The target was a bacterial dihydrofolate reductase.

Target sequence: MKIKAIAAMDEGRVIGIKNSLPWDIPEDMRYFMRLTKGHSVLMGRKTFESTPLNSKPLPKRLNIVVTRSPEKYQERESLHFISDPIEFLEKCKSGEISLPSDELWVIGGSHLYEQTMPLWDEAHITLIKGRHEGDAYFPPFEDTFELVSKEEIEPCIFRHFKKK

Starting binder sequence: MIEEKEKKADEFVKKGFTEEEEILMTAIIRKLIHGDISLDDEEEELESLDDKDLKQKLRFSILAFMDLIQ

Backbone model:
Amino acid sequence: MKIKAIAAMDEGRVIGIKNSLPWDIPEDMRYFMRLTKGHSVLMGRKTFESTPLNSKPLPKRLNIVVTRSPEKYQERESLHFISDPIEFLEKCKSGEISLPSDELWVIGGSHLYEQTMPLWDEAHITLIKGRHEGDAYFPPFEDTFELVSKEEIEPCIFRHFKKK
Amino acid sequence: MIEEKEKKADEFVKKGFTEEEEILMTAIIRKLIHGDISLDDEEEELESLDDKDLKQKLRFSILAFMDLIQ
Repeated sequence: MKIKAIAAMDEGRVIGIKNSLPWDIPEDMRYFMRLTKGHSVLMGRKTFESTPLNSKPLPKRLNIVVTRSPEKYQERESLHFISDPIEFLEKCKSGEISLPSDELWVIGGSHLYEQTMPLWDEAHITLIKGRHEGDAYFPPFEDTFELVSKEEIEPCIFRHFKKK
Repeated sequence: MIEEKEKKADEFVKKGFTEEEEILMTAIIRKLIHGDISLDDEEEELESLDDKDLKQKLRFSILAFMDLIQ
């Protein structure tokens, strides 16, 4: 079982503004879809409800949404709501919770990244060239994760990190 | 089967989009299903839109649908 994070941030660590992305970059969106397909995805409620997801679960993935009030939401086979992401992740690592694959992807937002980072095994952090206005930022991670590969496809540098 | 994929596309686009958005998404998805364009070419189909958030929403939904049918 591997816990992986995926995000795109600009040179100023911006990941969002007003519940949306500050950019529209097809290559990064395709990268996200390709890496997460067939696996579980974990996200905060604000991320689930924001653009571009717009409260729609991703097909071919187990969708897990963190909310303080999971009982308010109607669950489906591929869409579940939880209140404690740390407890959930620890149960996945121990085998108490069985997932459809051996990968779980943390896909945002800022608070969930910061809260769950001690449990990540790997991180895929795309660097978007430029600086954008934002109100949400990616937490510092470079002290605990090391770059193992990168691929530059303008305007992105796709970067893969593993826990040191 | 193309016909089955087109039926699924029609059902998919009715969820949470305006009529104009449904028409545009359906046109793009059908071109993708028939192989008339690639996913890289999809960028040009949405390029005329000025609304960044709308472009993101539509692109994400098209990609999600293509994942569903593969």

All structures and outcomes described here were computed, not measured, and remain unverified predictions.

The model suggested that D67Y left affinity for the target far lower than before. In helix 4 of the binder, Asp67 had formed salt bridges with the target's Lys37 and Arg61. With tyrosine there, the binder could not be placed reliably. Trading a small anion for a bulky, neutral ring probably removed an electrostatic anchor, and the substitution was dropped.

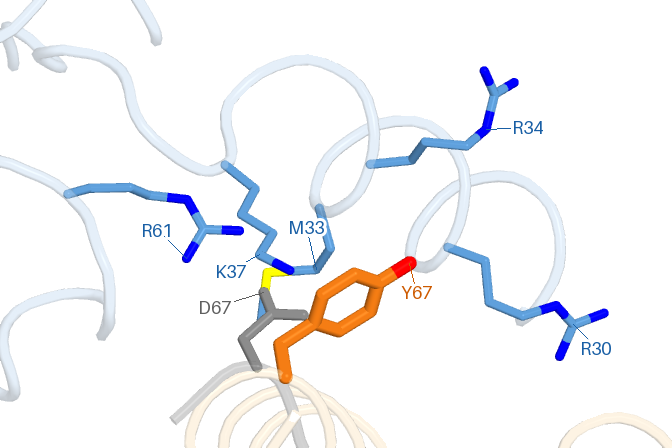
D67Y near the target's Arg30, Met33, Arg34, Lys37 and Arg61, with the old side chain in gray, the new one in orange and target residues in blue. Dashes in these pictures mark polar contacts in a single prediction; only those that persist from model to model count as bonds in the text.

D40Y, compared with the parent sequence, was predicted to roughly preserve affinity. Asp40, in binder helix 3, had a salt bridge to the target's Arg30, which tyrosine only grazed. Elsewhere the binder's Lys52 and Lys55 gained contact with the target's Asp24, while its Phe60 lost the target's Phe32. The Asp40 bridge seemed dispensable, or its loss was offset. The parent sequence was kept.

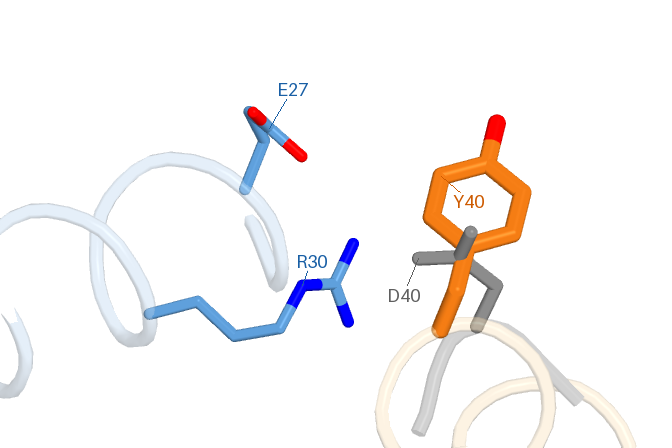
D40Y beside the target's Glu27 and Arg30.

After K15R + D53N, the binder was expected to bind about as before. Its loop residue 15 hydrogen-bonded to the target's Lys56 through the backbone, which arginine did as well as lysine. In helix 4, Asn53 kept the hydrogen bond that Asp53 had made to the target's Ser20, so that bond apparently needed no charge. Neither substitution was adopted here.

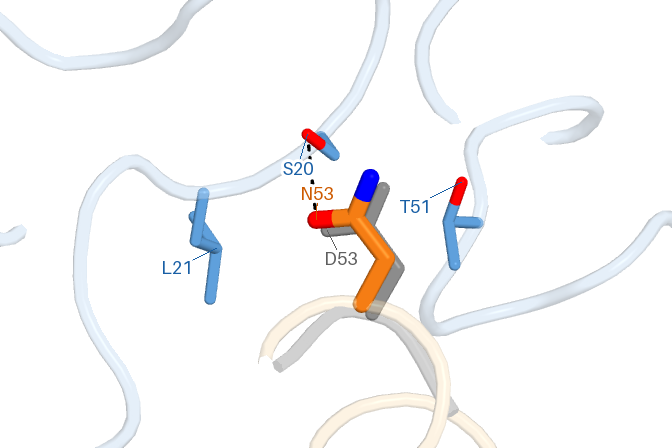
D53N with the target's Ser20, Leu21 and Thr51.

Next came R59K + A64V, which tended to worsen predicted binding greatly. In binder helix 4, Arg59 had paired with the target's Asp24 and lain against Pro26 and Met29, while Ala64 touched the target's Pro59. The design gave no dependable binding geometry and was discarded. Lysine lacks arginine's broad, flat end, and valine is bulkier and less suited to a helix than alanine, so either could have been responsible.

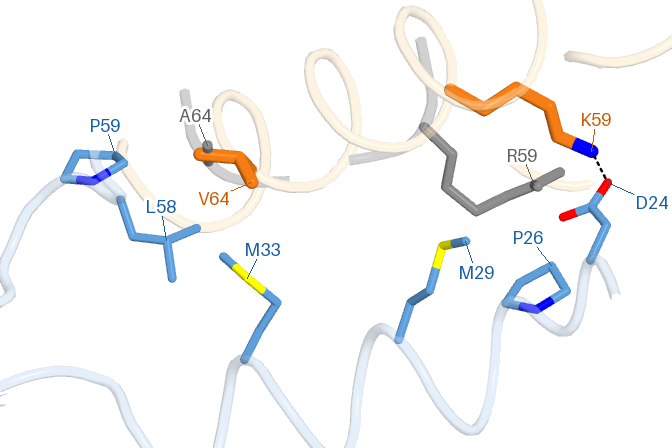
R59K + A64V among the target's Asp24, Pro26, Met29, Met33, Leu58 and Pro59.

The S48G + K55R variant was modelled as engaging the target more strongly than the parent sequence did. Binder loop position 48 made no lasting contact with the target as either serine or glycine. In helix 4, Lys55 had only brushed the target's Asp24, whereas Arg55 rested against it and formed a salt bridge. That pairing was the likelier source of the gain, though an effect of glycine on the loop could not be excluded. This design became the parent sequence.

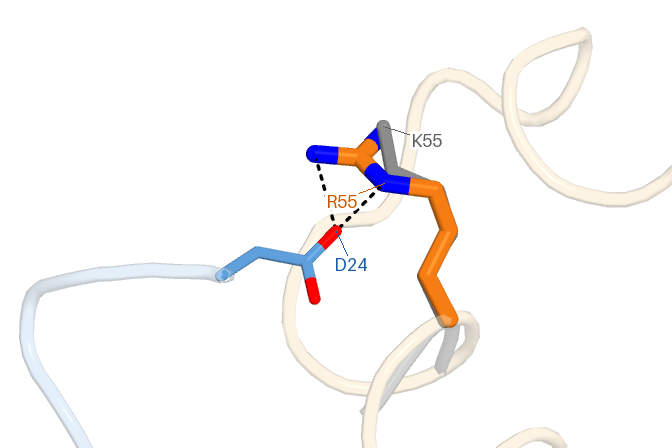
K55R next to the target's Asp24.

The sequence containing Q56I was predicted to bind the target more tightly. Gln56, in binder helix 4, had hydrogen-bonded to the backbone of the target's Leu21 and Trp23. Isoleucine gave up those bonds but nestled against Leu21, Trp23 and Asp24, and also reached the target's Thr51 and Pro52. Burying a branched hydrocarbon in this largely nonpolar patch appeared to be worth more than the polar bonds. Q56I was carried forward.

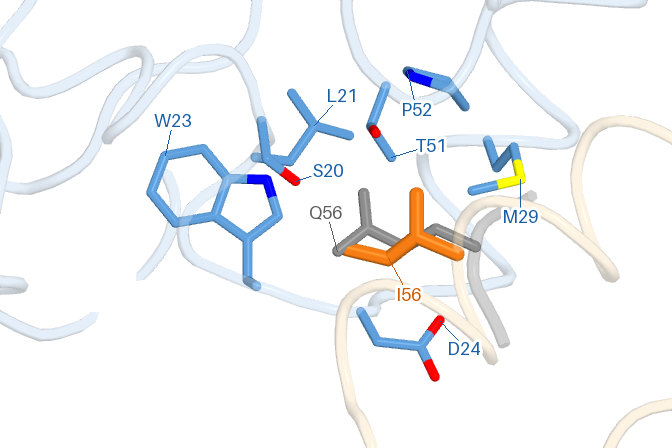
Q56I among the target's Ser20, Leu21, Trp23, Asp24, Met29, Thr51 and Pro52.

The model suggested that E44K + D53N + R59F left affinity higher than before. Binder position 44, in helix 3, stayed clear of the target, and Asn53 kept the bond to the target's Ser20. Phe59 gave up arginine's salt bridge to the target's Asp24 but covered Pro26, Met29 and now Arg30. The binder's Phe12 also gained contact with the target's Lys56, while Asp40 lost its bridge and Ile56 its contact with the target's Trp23. With Arg55 already serving the target's Asp24, a ring at 59 plausibly suited the nonpolar surface better, though it was not tested alone. All three substitutions entered the parent sequence.

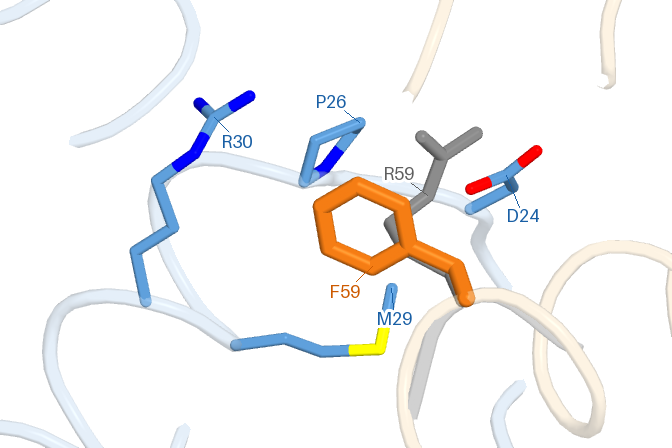
R59F with the target's Asp24, Pro26, Met29 and Arg30.

K52I + L63F + D67W, compared with the parent sequence, was predicted to reduce affinity sharply. All three sites lay in binder helix 4. Lys52 had hydrogen-bonded to the backbone of the target's Leu21 and leaned on Pro22 and Trp23, Leu63 had fitted against the target's Met29, Arg30 and Met33, and Asp67 had held its salt bridges. No trustworthy complex emerged, and the design was dropped. The result echoed D67Y, but the other substitutions may have contributed.

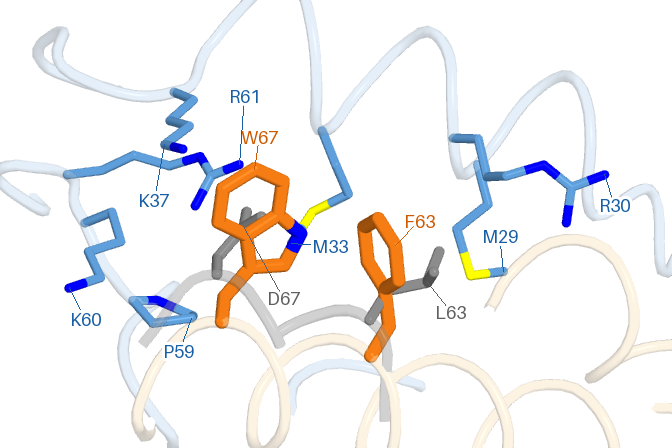
D67W and L63F near the target's Met29, Arg30, Met33, Lys37, Pro59, Lys60 and Arg61.

After R55K + I56Q, the binder was expected to bind far more loosely. These substitutions restored two starting residues. Lys55 still bridged to the target's Asp24. Gln56 bonded to the backbone of the target's Trp23 and touched Met29, but lost Leu21, Thr51 and Pro52, and the binder's Asn53 let go of the target's Ser20. Given the earlier result for Q56I alone, the missing isoleucine was the likelier cause. The parent sequence stood.

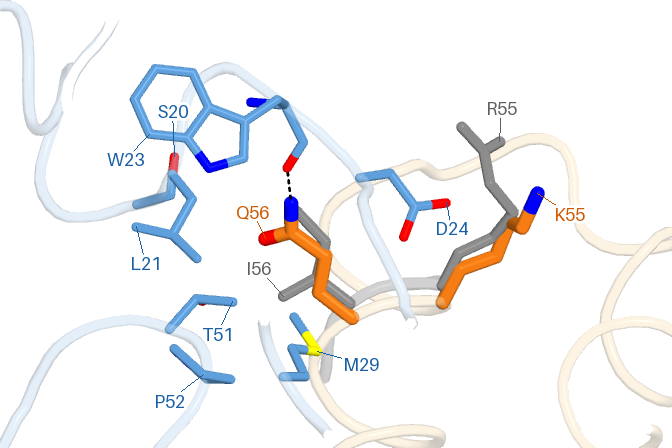
I56Q and R55K with the target's Ser20, Leu21, Trp23, Asp24, Met29, Thr51 and Pro52.

Then came F59M + A64V + L68H, which tended to worsen modelled binding by a wide margin. Along binder helix 4, Met59 kept the target's Pro26 and Met29 but lost Arg30. Val64 touched the target's Met33 as well as Pro59, and His68 kept Leu68's contact with Pro59 while adding a backbone hydrogen bond to the target's Lys60. Other contacts shifted both ways, and the overall pattern did not explain so large a drop. Valine at 64 had now appeared in two poor designs, hinting at limited room there. None of these substitutions was retained.

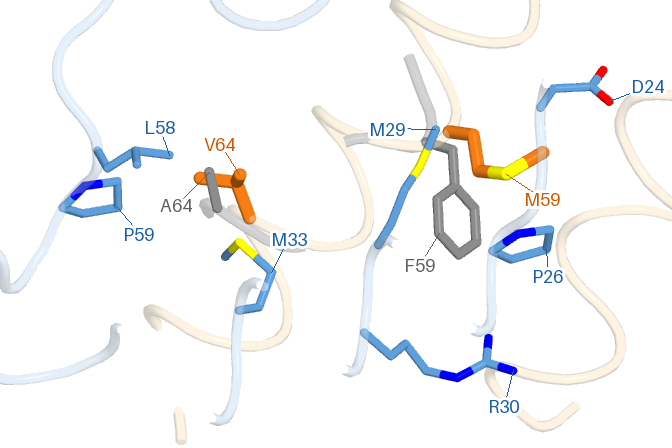
F59M and A64V among the target's Asp24, Pro26, Met29, Arg30, Met33, Leu58 and Pro59.

The F60Q + D67M variant was computed to engage the target far less strongly than the parent sequence did. The binder's Phe60, in helix 4, had filled a hydrophobic pocket lined by the target's Met29, Phe32, Met33, Pro52, Leu53 and Leu58. Glutamine offered that pocket a polar amide, while Met67 could not form salt bridges. Either change might explain why the model found no convincing placement, and the design was set aside.

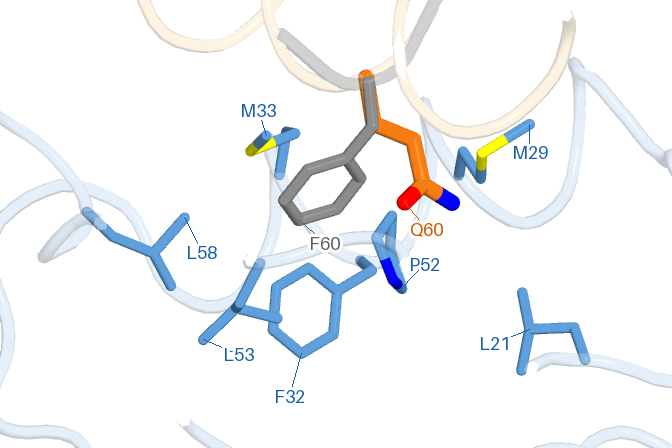
F60Q, overlaid on the parent sequence's pose, with the target's Leu21, Met29, Phe32, Met33, Pro52, Leu53 and Leu58.

The sequence containing F17Y + L63F + D67Q was predicted to bind more loosely. In a binder loop, Tyr17 lay against the target's Lys56 as phenylalanine had. Phe63 kept the target's Arg30 and Met33 but lost Met29. Gln67 replaced the salt bridges with hydrogen bonds to the target's Arg61 and the Met33 backbone, and the binder's Gln70 lost its bond to the target's Lys37. This was milder than the other designs altering position 67, perhaps because an amide retained some polar pairing. It was not carried forward.

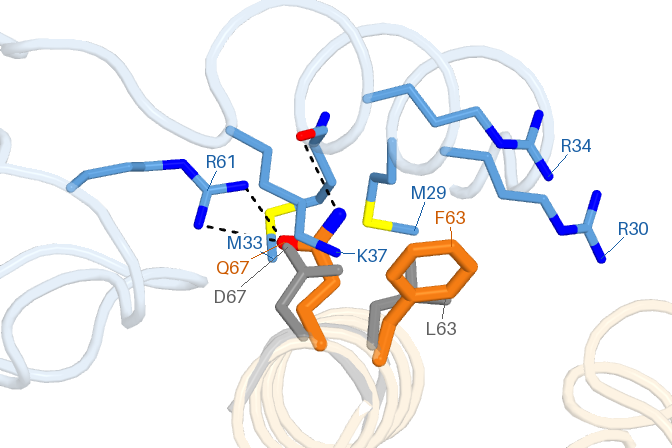
D67Q and L63F beside the target's Met29, Arg30, Met33, Arg34, Lys37 and Arg61.

The model suggested that E43Y + L63I left affinity much lower than before. Glu43, in binder helix 3, had touched the target's Pro26 and formed a salt bridge with Arg30. Tyrosine kept Pro26 and hydrogen-bonded to the target's Asp24, but gave up the bridge. Ile63 reached only the target's Met33, losing Met29 and Arg30, so leucine's shape seemed to matter beyond its hydrophobicity. Both substitutions withdrew contact from the target's Arg30, and both were discarded.

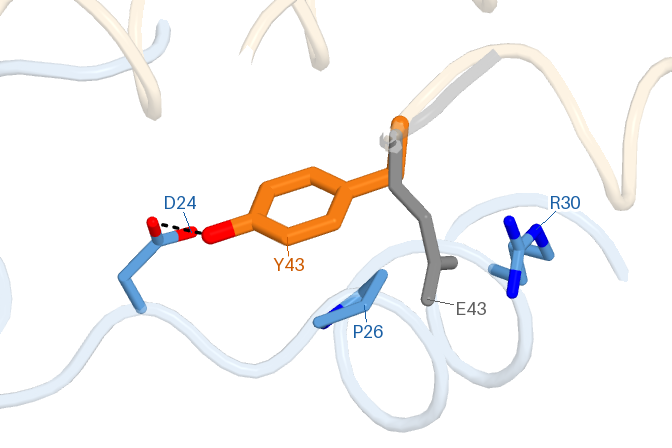
E43Y with the target's Asp24, Pro26 and Arg30.

F12L + K52A, compared with the parent sequence, was predicted to reduce affinity substantially. Phe12, in binder helix 1, had rested on the target's Lys56, which leucine scarcely reached. Ala52 lost lysine's hydrogen bond to the target's Leu21 and its contacts with Pro22 and Trp23. The binder's Phe17, Lys57 and Gln70 also lost contacts. Shorter side chains seemed to loosen the hold on the target's loops in two places, and the parent sequence was kept.

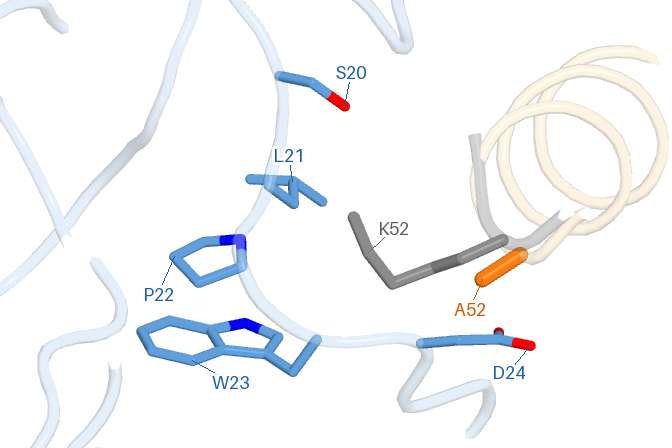
K52A near the target's Ser20, Leu21, Pro22, Trp23 and Asp24.

After L24I + Q70N, the binder was predicted to bind more tightly. Its position 24, in helix 2, had no sustained contact with the target before or after. At its C-terminus, Gln70 had hydrogen-bonded to the target's Lys37, whereas Asn70 only skimmed Lys37 and Lys60. The contacts did not account for the gain, which might have arisen within the binder's own fold. This design became the parent sequence.

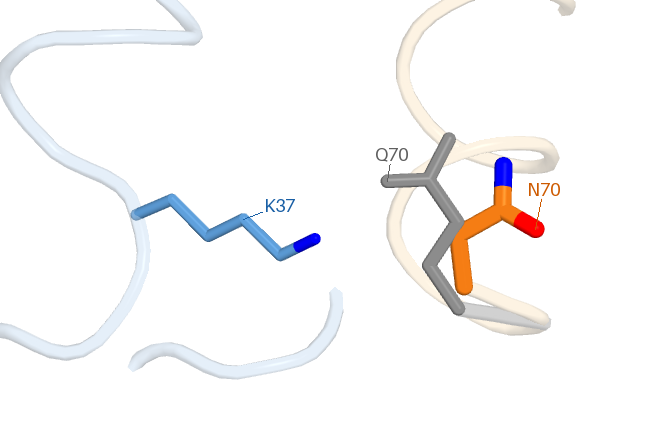
Q70N beside the target's Lys37.

Next was F12E + D40E + I56N, which tended to worsen predicted binding severely. The binder's Glu12 lost phenylalanine's close contact and backbone hydrogen bond with the target's Lys56, while Glu40, like Asp40, hardly met the target's Arg30. Asn56 behaved much as glutamine had, bonding to the backbone of the target's Trp23 but abandoning Leu21, Thr51 and Pro52. The binder's Asn53 again lost its bond to the target's Ser20. Polar residues at 12 and 56 apparently substituted poorly for nonpolar bulk, and the design was dropped.

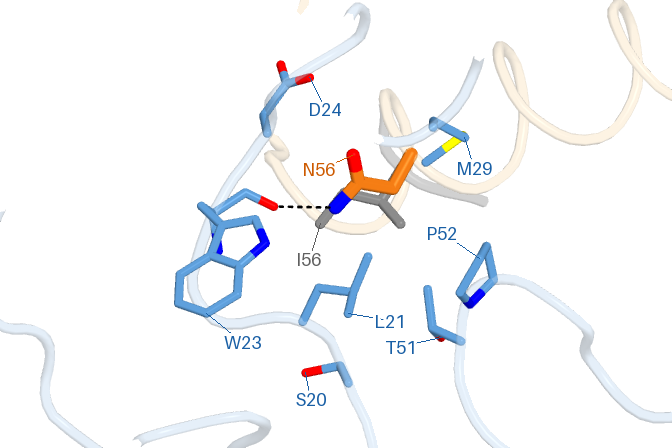
I56N among the target's Ser20, Leu21, Trp23, Asp24, Met29, Thr51 and Pro52.

The E43F + F60Y + L68F variant was expected to engage the target less strongly than the parent sequence did. The binder's Phe43 kept the target's Pro26 and removed a repulsion with Glu27, but forfeited the bridge to Arg30. Tyr60 gained the target's Leu21 while losing Met33, Leu53 and Leu58, suggesting that its hydroxyl shifted the ring within the pocket. Phe68 touched the target's Pro59 as leucine had. These substitutions were not adopted.

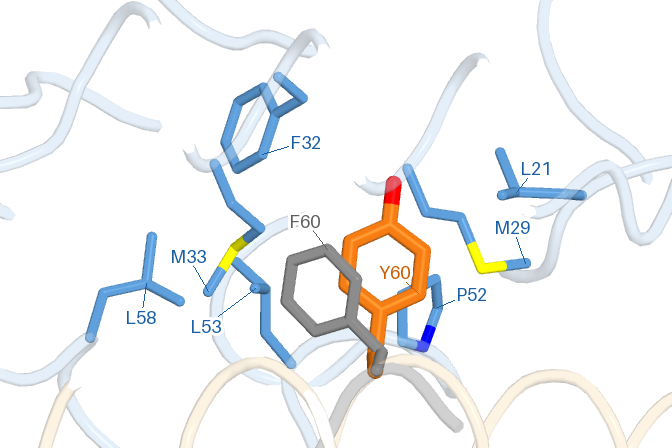
F60Y with the target's Leu21, Met29, Phe32, Met33, Pro52, Leu53 and Leu58.

The best design overall carried L24I + E44K + S48G + D53N + K55R + Q56I + R59F + Q70N. It had a confidently modelled interface and was predicted to bind far better than the starting binder.

Final binder sequence: MIEEKEKKADEFVKKGFTEEEEIIMTAIIRKLIHGDISLDDEEKELEGLDDKNLRIKLFFSILAFMDLIN

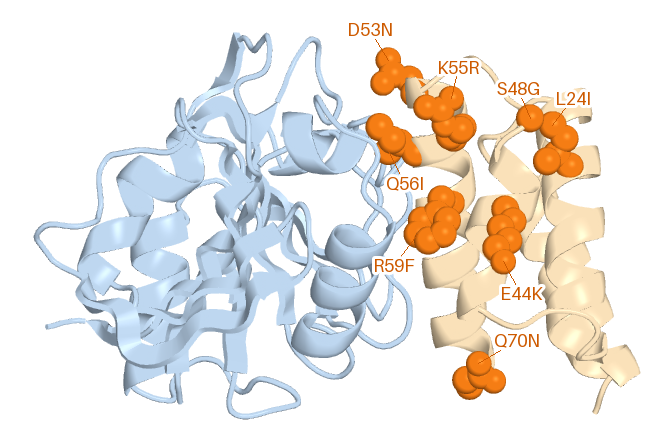
The whole final complex, with the target in pale blue, the binder in pale orange and side chains that differ from the start as orange spheres.

The predictions favored a binder whose helix 4 presented a nonpolar center with polar anchors at either end. The center comprised Phe60 in the target's hydrophobic pocket, Ile56 against the target's Leu21, Thr51 and Pro52, and Phe59 and Leu63 over the target's Met29 and Arg30, with a small Ala64 and Leu68 beside the target's Pro59. At one end, the binder's Lys52 bonded to the target's Leu21 backbone, Asn53 to Ser20 and Arg55 to Asp24. At the other, the binder's Asp67 paired with the target's Lys37 and Arg61. Outside helix 4, the favored design had Glu43 facing the target's Arg30 and aromatic rings at 12 and 17 against the target's Lys56.

The predictions disfavored polar side chains at binder positions 56 and 60, loss of the acid at 67 or 43, and replacement of Phe12, Lys52, Leu63 or Ala64. Among these, only the preferences at 56 and 67 rested on single substitutions, and the rest were inferred from designs that changed several residues together.